# Mutating a minibinder against FMN reductase

The target is FMN reductase (NADPH) from Bacillota.

Target sequence: MNVYDAIMKRRTIRKFEQKAVSEDNLVKLVDCARVAAYGANVQPLKFMIVNNSETLQKIYPMTKWAGYLADGAPKENERPAAYIAVLGDSSIKSNKMYEVEAGAAVTTMMLEAVEMGLGTCWLGAIQRDEIKKLLELDENLNVVYLLAVGYPKQESKIVDMKDNGVKYYEDENGVINVPKRSLEEILIK

Starting binder: GPFISAEETLRILEDYARQHMAGEDEDADGDGQYSRRQQRIIERIARLAAQVKDPLELLEAMEAAFSPDEMRVALRFFEQLVDFW

Computed backbone of the complex, before any changes:
Amino acid sequence: MNVYDAIMKRRTIRKFEQKAVSEDNLVKLVDCARVAAYGANVQPLKFMIVNNSETLQKIYPMTKWAGYLADGAPKENERPAAYIAVLGDSSIKSNKMYEVEAGAAVTTMMLEAVEMGLGTCWLGAIQRDEIKKLLELDENLNVVYLLAVGYPKQESKIVDMKDNGVKYYEDENGVINVPKRSLEEILIK
Amino acid sequence: GPFISAEETLRILEDYARQHMAGEDEDADGDGQYSRRQQRIIERIARLAAQVKDPLELLEAMEAAFSPDEMRVALRFFEQLVDFW
Repeated sequence: MNVYDAIMKRRTIRKFEQKAVSEDNLVKLVDCARVAAYGANVQPLKFMIVNNSETLQKIYPMTKWAGYLADGAPKENERPAAYIAVLGDSSIKSNKMYEVEAGAAVTTMMLEAVEMGLGTCWLGAIQRDEIKKLLELDENLNVVYLLAVGYPKQESKIVDMKDNGVKYYEDENGVINVPKRSLEEILIK
Repeated sequence: GPFISAEETLRILEDYARQHMAGEDEDADGDGQYSRRQQRIIERIARLAAQVKDPLELLEAMEAAFSPDEMRVALRFFEQLVDFW
């Protein structure tokens, strides 16, 4: 699979098979994040892999999924095999604005996950203090995002956007449709 | 019903502010907390979120409720109420 194919194939997946993801693969995802493009090469991020069954169960209620879908969150038998916690280190970057760096890191991990046959969901609607306490993080480590990881139990596709309609939806076949703006619209001539 | 409760919105946004906005004034020993202005914005977002059915309606309600200056901070909080597609 070449890079363009991985980029075009990647879709957010919110329902997962109950098959474990190998720790070697999860570590490889973090290794991809390690080499992402960071401003001034500051590299302010740290990562924690969460794949212990007890901890996975405790994290789930701290997360909110799919605001446009009434049943878009995973049921108990559809939950992620792992999370990768994306952390900002305030001893490295004291202003605690990590979203640009985290966006680079998360996108890089999501693309490599496609090559591994994995689905991912990038979560921002999370209870950061509860997660920090659960993971026993040092005071300087701040929770930016969670990346949910697992084998896909859901199908999702890009569709052409019509009438500026941004809302994703589930079609009659159970496939998630995600409207994207046309190349012609976004490429300014 | 609303896509997020006022209570859940407060939990998410206050946690985010504590971890990512505390000490943004230079007095880290003074309060170590995010500002009262940020708290008022959070509380207003929570009330608006409880009255709308999805994140797009929340964004529209916020655009109507906040001044342009407030909206810069409010948009940072809005991003914490969604996942990514």

All structures and binding effects below are model predictions, and experiments might show something different.

## The C-terminal tail and helix 1

The first mutant is F84L. In the starting binder's tail, Phe84 rests against target Trp122 and Tyr145, and its backbone hydrogen-bonds to Thr12, Arg14 and Trp122. The mutant comes out behind in the prediction, so the start remains the current lead. Leucine loses Tyr145 and the bond to Thr12, suggesting that the longer aromatic side chain fills this site better.

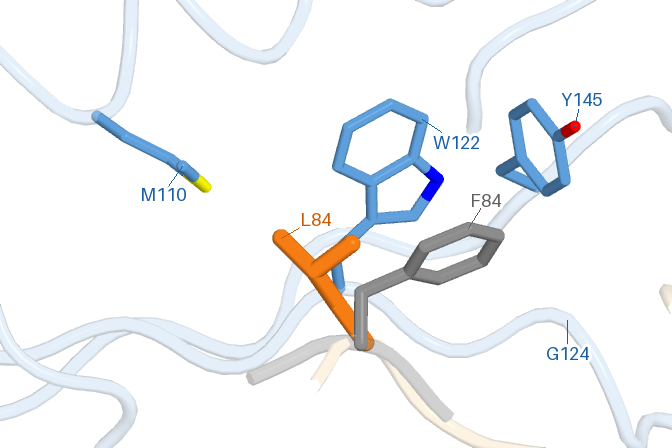
F84L near target Trp122 and Tyr145, with the old side chain gray, the new one orange and target residues blue. These views use one predicted model apiece and draw its polar contacts as dashes; only those that persist from model to model count as bonds in the text.

Y16D+Q19M changes helix 1. Binder Tyr16 hydrogen-bonds to target Glu99 and leans on Arg128, while binder Gln19 bonds to target Asp129 and the backbones of Arg128 and Val143. The pair is predicted to diminish binding sharply. Asp16 puts a negative charge near target Glu99, and Met19 only contacts target Asn142. Repulsion and lost hydrogen bonds could both contribute.

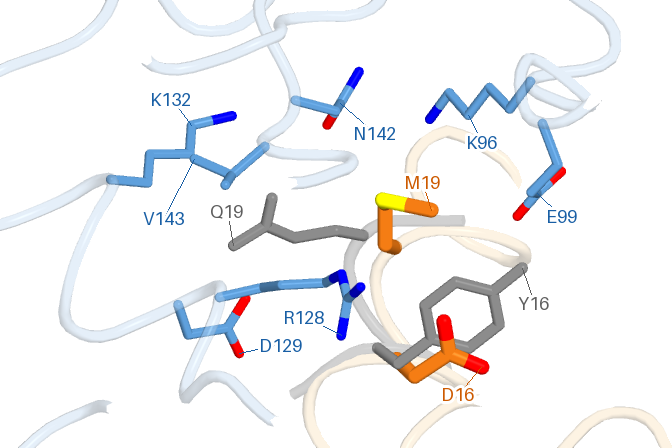
Y16D+Q19M with target Glu99, Arg128, Asp129, Asn142 and Val143.

W85Y alters the binder's terminal tryptophan, which touches target Arg14, Ala66, Tyr168, Ile176 and Val178 and hydrogen-bonds to Tyr168. Predicted binding is about unchanged, and the mutation is not kept. Tyrosine retains most of the packing and trades the Tyr168 bond for bonds to target Arg14 and Lys180, so gains and losses may cancel.

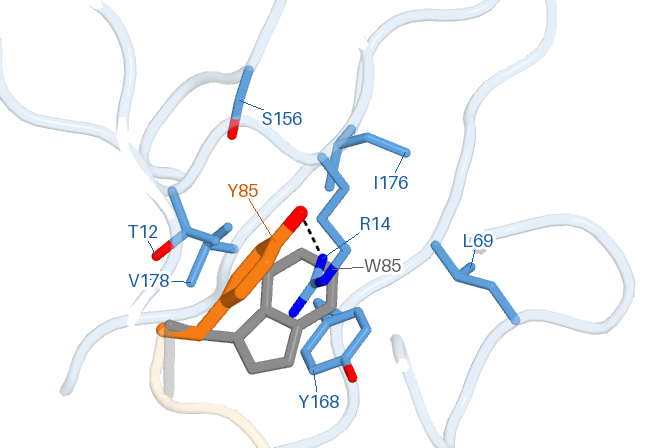
W85Y among target Thr12, Arg14, Tyr168, Ile176 and Val178.

Y16H+Q80W replaces two binder residues that meet target Arg128: Tyr16, which also bonds to target Glu99, and Gln80, which hydrogen-bonds from helix 4. By the model, this mutant is far less likely to bind. It cannot be placed reliably on the target, so contacts do not show which mutation is responsible.

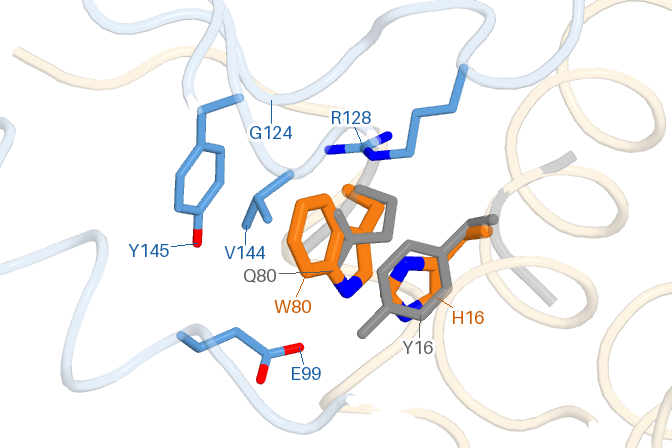
Y16H+Q80W with target Glu99, Arg128 and Tyr145.

H20V removes a helix 1 histidine that hydrogen-bonds to the target backbone at Lys96 and Val143 and nestles against Tyr98, Asn142 and Val144. The mutation is expected to hurt. Valine only grazes this patch, probably because it is short and its side chain cannot form hydrogen bonds.

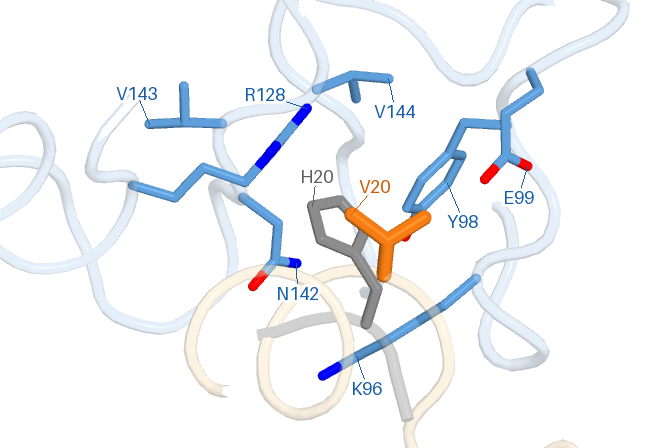
H20V beside target Lys96, Tyr98, Asn142, Val143 and Val144.

In D15A+L81D, the binder gives up Asp15, which hydrogen-bonds to the backbone of target Arg128 and Asp129, and Leu81, which just brushes target Ala125. The mutant falls far behind in the prediction. No dependable pose emerges. Alanine cannot accept those bonds through its side chain, a plausible cost, but the new charge at binder position 81 may also matter.

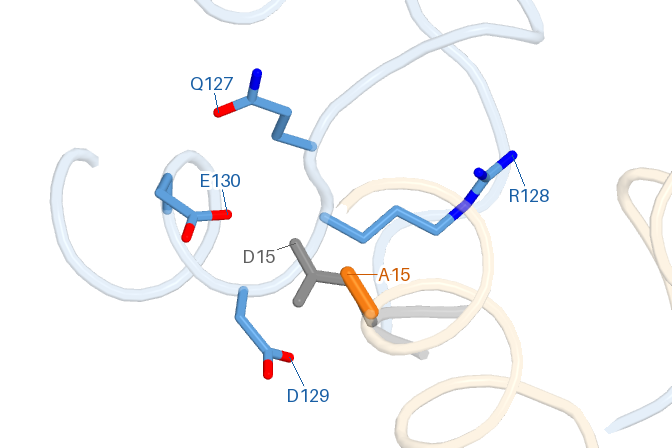
D15A near target Arg128, Asp129 and Glu130, with the mutant laid onto the current lead's pose.

Q19E swaps amide for acid at binder Gln19, the partner of target Asp129 and the Arg128 and Val143 backbones. This is predicted to diminish binding. Glu19 gains a salt bridge to target Lys132, but loses the old hydrogen bonds and sits near the like-charged Asp129. The site seems to prefer a neutral group that both donates and accepts hydrogen bonds.

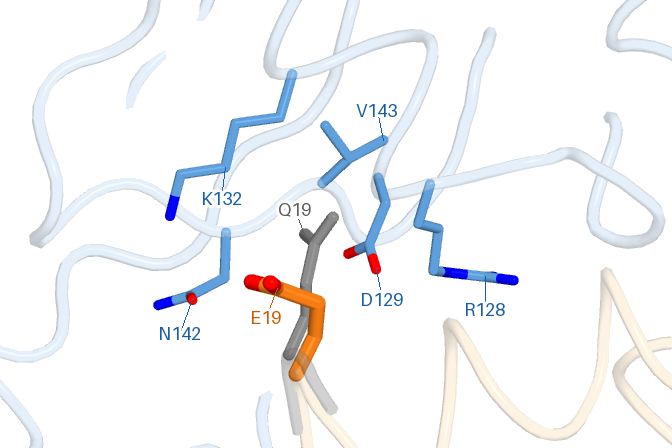
Q19E with target Arg128, Asp129, Lys132 and Val143.

D83Q changes the binder's tail, where Asp83 forms a salt bridge with target Arg14, bonds to the Ala66 backbone and fits against Trp65, Cys121 and Leu123. The model makes binding much less likely. Gln83 has none of these contacts, only a backbone bond to target Gly124, and binder Val82 loses its backbone bonds to target Gly124 and Ala125. The short acid probably holds this stretch of tail in place.

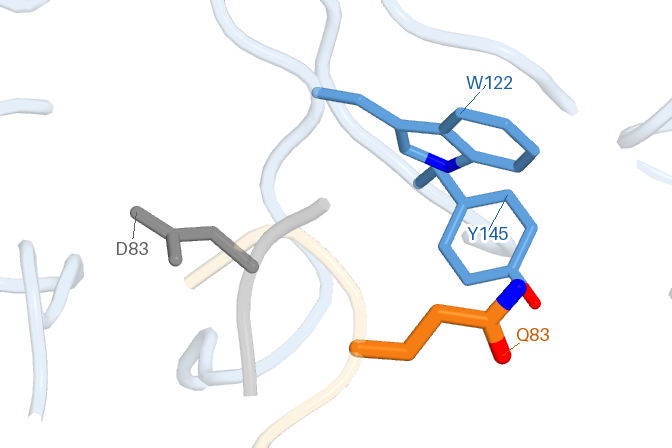
D83Q near target Trp122 and Tyr145, with the old binder laid onto the new pose.

R18I puts a hydrophobic residue in helix 1 in place of Arg18, whose one contact is a salt bridge to target Asp129. It is expected to hurt badly. The model finds no convincing placement for the binder, and the missing charge pair may be part of the reason.

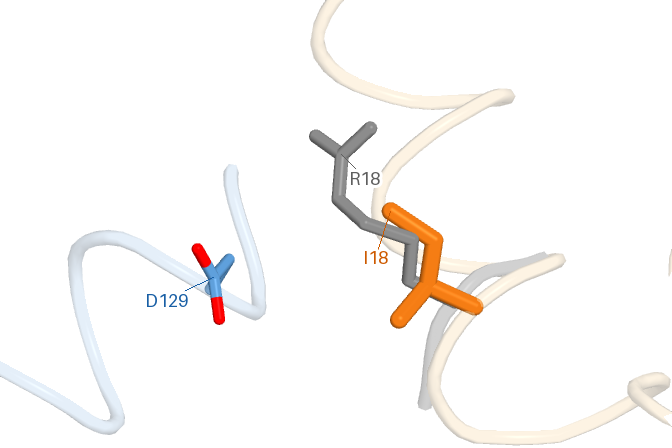
R18I opposite target Asp129.

R18E instead reverses the charge facing target Asp129. The mutant comes out behind the current lead in the prediction, though by less than R18I. Glu18 hardly reaches the aspartate. Both results fit a useful salt bridge, but charge cannot explain why isoleucine fares worse; its branched, nonpolar side chain may suit this helix position poorly.

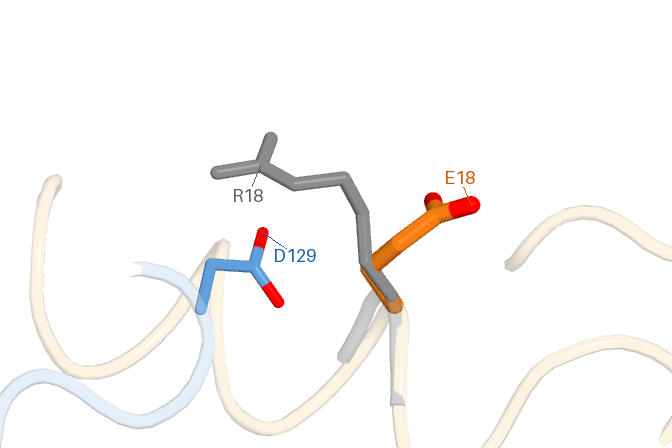
R18E opposite target Asp129.

## Helix 3 and the other contact patches

F3W+L56F enlarges two binder residues. Phe3 hydrogen-bonds through its backbone to target Lys64, and Leu56, in helix 3, lies against target Tyr68, Val166 and Lys167. The prediction is roughly level, so the current lead stays. Trp3 adds a contact with target Gly67 and Phe56 keeps the same neighbors, suggesting that extra bulk offers little here.

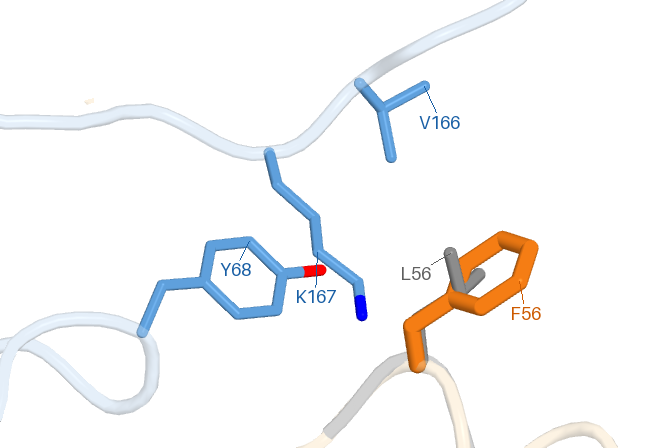
L56F against target Tyr68, Val166 and Lys167.

H20Y+D54P replaces binder His20, with its bonds to the target backbone, and binder Asp54, which touches target Tyr68 and pairs with Lys167 just before helix 3. A large drop in binding is predicted. The pose is too uncertain to read. Tyrosine may be too big for the histidine's site, and proline cannot form the salt bridge, but their effects are not separated.

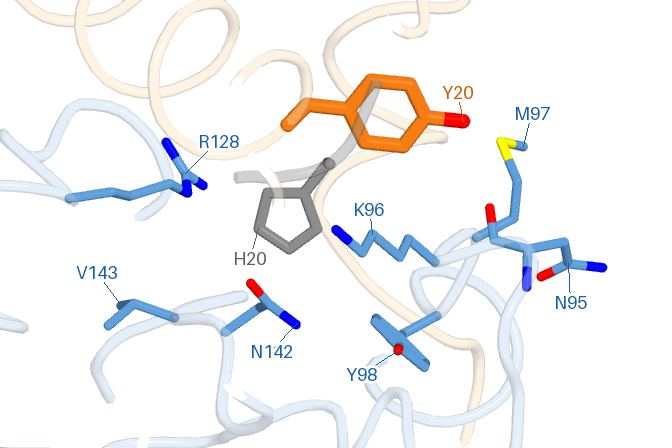
H20Y near target Lys96, Tyr98 and Val143, with the mutant laid onto the current lead's pose.

W85Q puts a smaller, polar residue at the binder's C-terminus, where tryptophan spans target Arg14, Ala66, Tyr168, Ile176 and Val178. The mutant comes out ahead in the prediction and becomes the current lead. Gln85 keeps only the packing against target Tyr168 and Val178. The contacts do not explain the gain, though a large ring appears unnecessary.

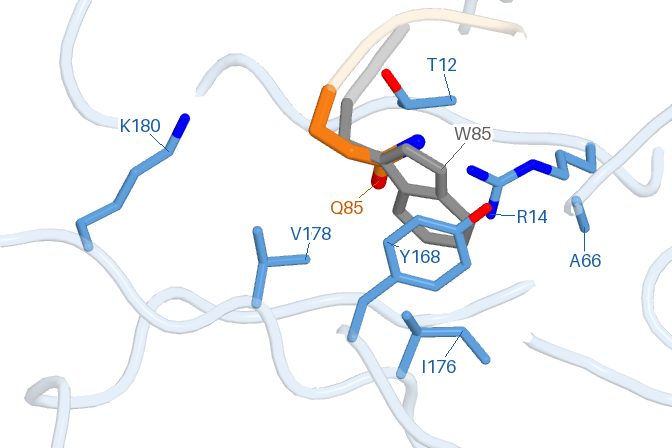
W85Q among target Arg14, Ala66, Tyr168, Ile176 and Val178.

L56E+Q85E adds two acids to that design, replacing Leu56 beside target Tyr68, Val166 and Lys167, and Gln85 beside target Tyr168 and Val178. The pair is predicted to boost binding, and both mutations are carried forward. Glu56 gives up target Val166 but forms a salt bridge with Lys167. Glu85 keeps its packing, pairs with target Arg14, touches Thr12 and bonds through its backbone to Lys180. Matching the target's positive charges is the likely benefit, although neither mutation is tested alone.

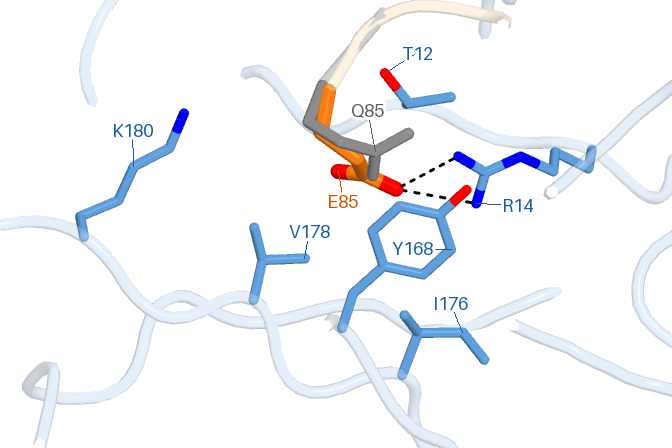
Q85E with target Thr12, Arg14, Tyr168, Val178 and Lys180.

H20N+E79D changes binder His20, which bridges the backbones of target Lys96 and Val143, and binder Glu79, a helix 4 residue with no stable target contact. By the model, the mutant is less likely to bind than the current lead. Asn20 retains only the bond to target Val143, and Asp79 skims target Gly124. As with H20V, losing the ring's contacts is a likely cause, though E79D may contribute.

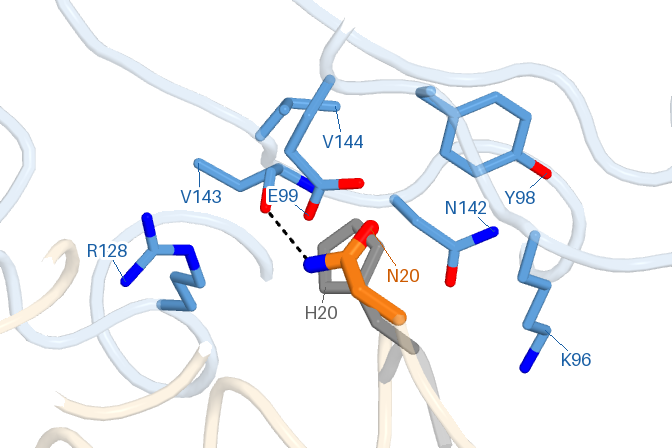
H20N beside target Lys96, Tyr98, Asn142, Val143 and Val144.

## The whole interface

The best design is the L56E+Q85E mutant, which is L56E+W85E relative to the starting binder. It comes out far ahead of the start in the prediction, with a confidently modelled interface.

Final binder: GPFISAEETLRILEDYARQHMAGEDEDADGDGQYSRRQQRIIERIARLAAQVKDPEELLEAMEAAFSPDEMRVALRFFEQLVDFE

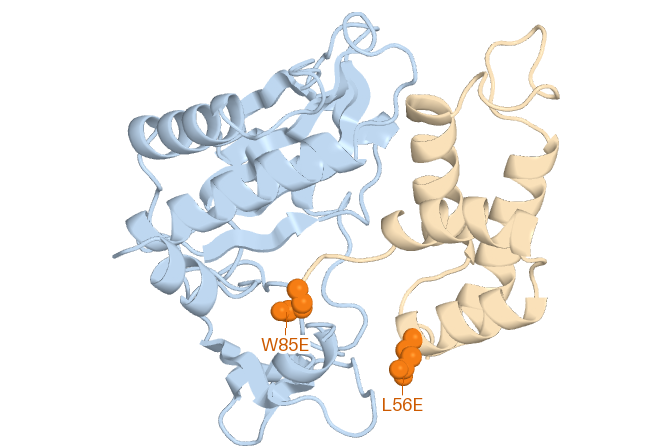
The final complex, with the target pale blue, the binder pale orange and the side chains of L56E+W85E as orange spheres.

The predictions favor acidic binder residues facing the target's positive charges: Asp83 and Glu85 at target Arg14, and Asp54 and Glu56 at target Lys167. In the tail, they also favor an aromatic Phe84 against target Trp122 and Tyr145, whereas position 85 needs no ring.

Along helix 1, they favor the original polar network: the Gln19 amide and His20 ring bonding to the target backbone, and a positive Arg18 opposite target Asp129. Binder Asp15, Tyr16 and Gln80 also look worth keeping, although, like Asp54, they are changed only in pairs.

The model argues against acids at binder positions 18 and 19, and probably 16, where the target is itself acidic. It also disfavors trading Arg18 or His20 for a branched hydrophobic residue, or Asp83 for glutamine. Larger aromatics at positions 3 and 56, tried together, bring no predicted gain.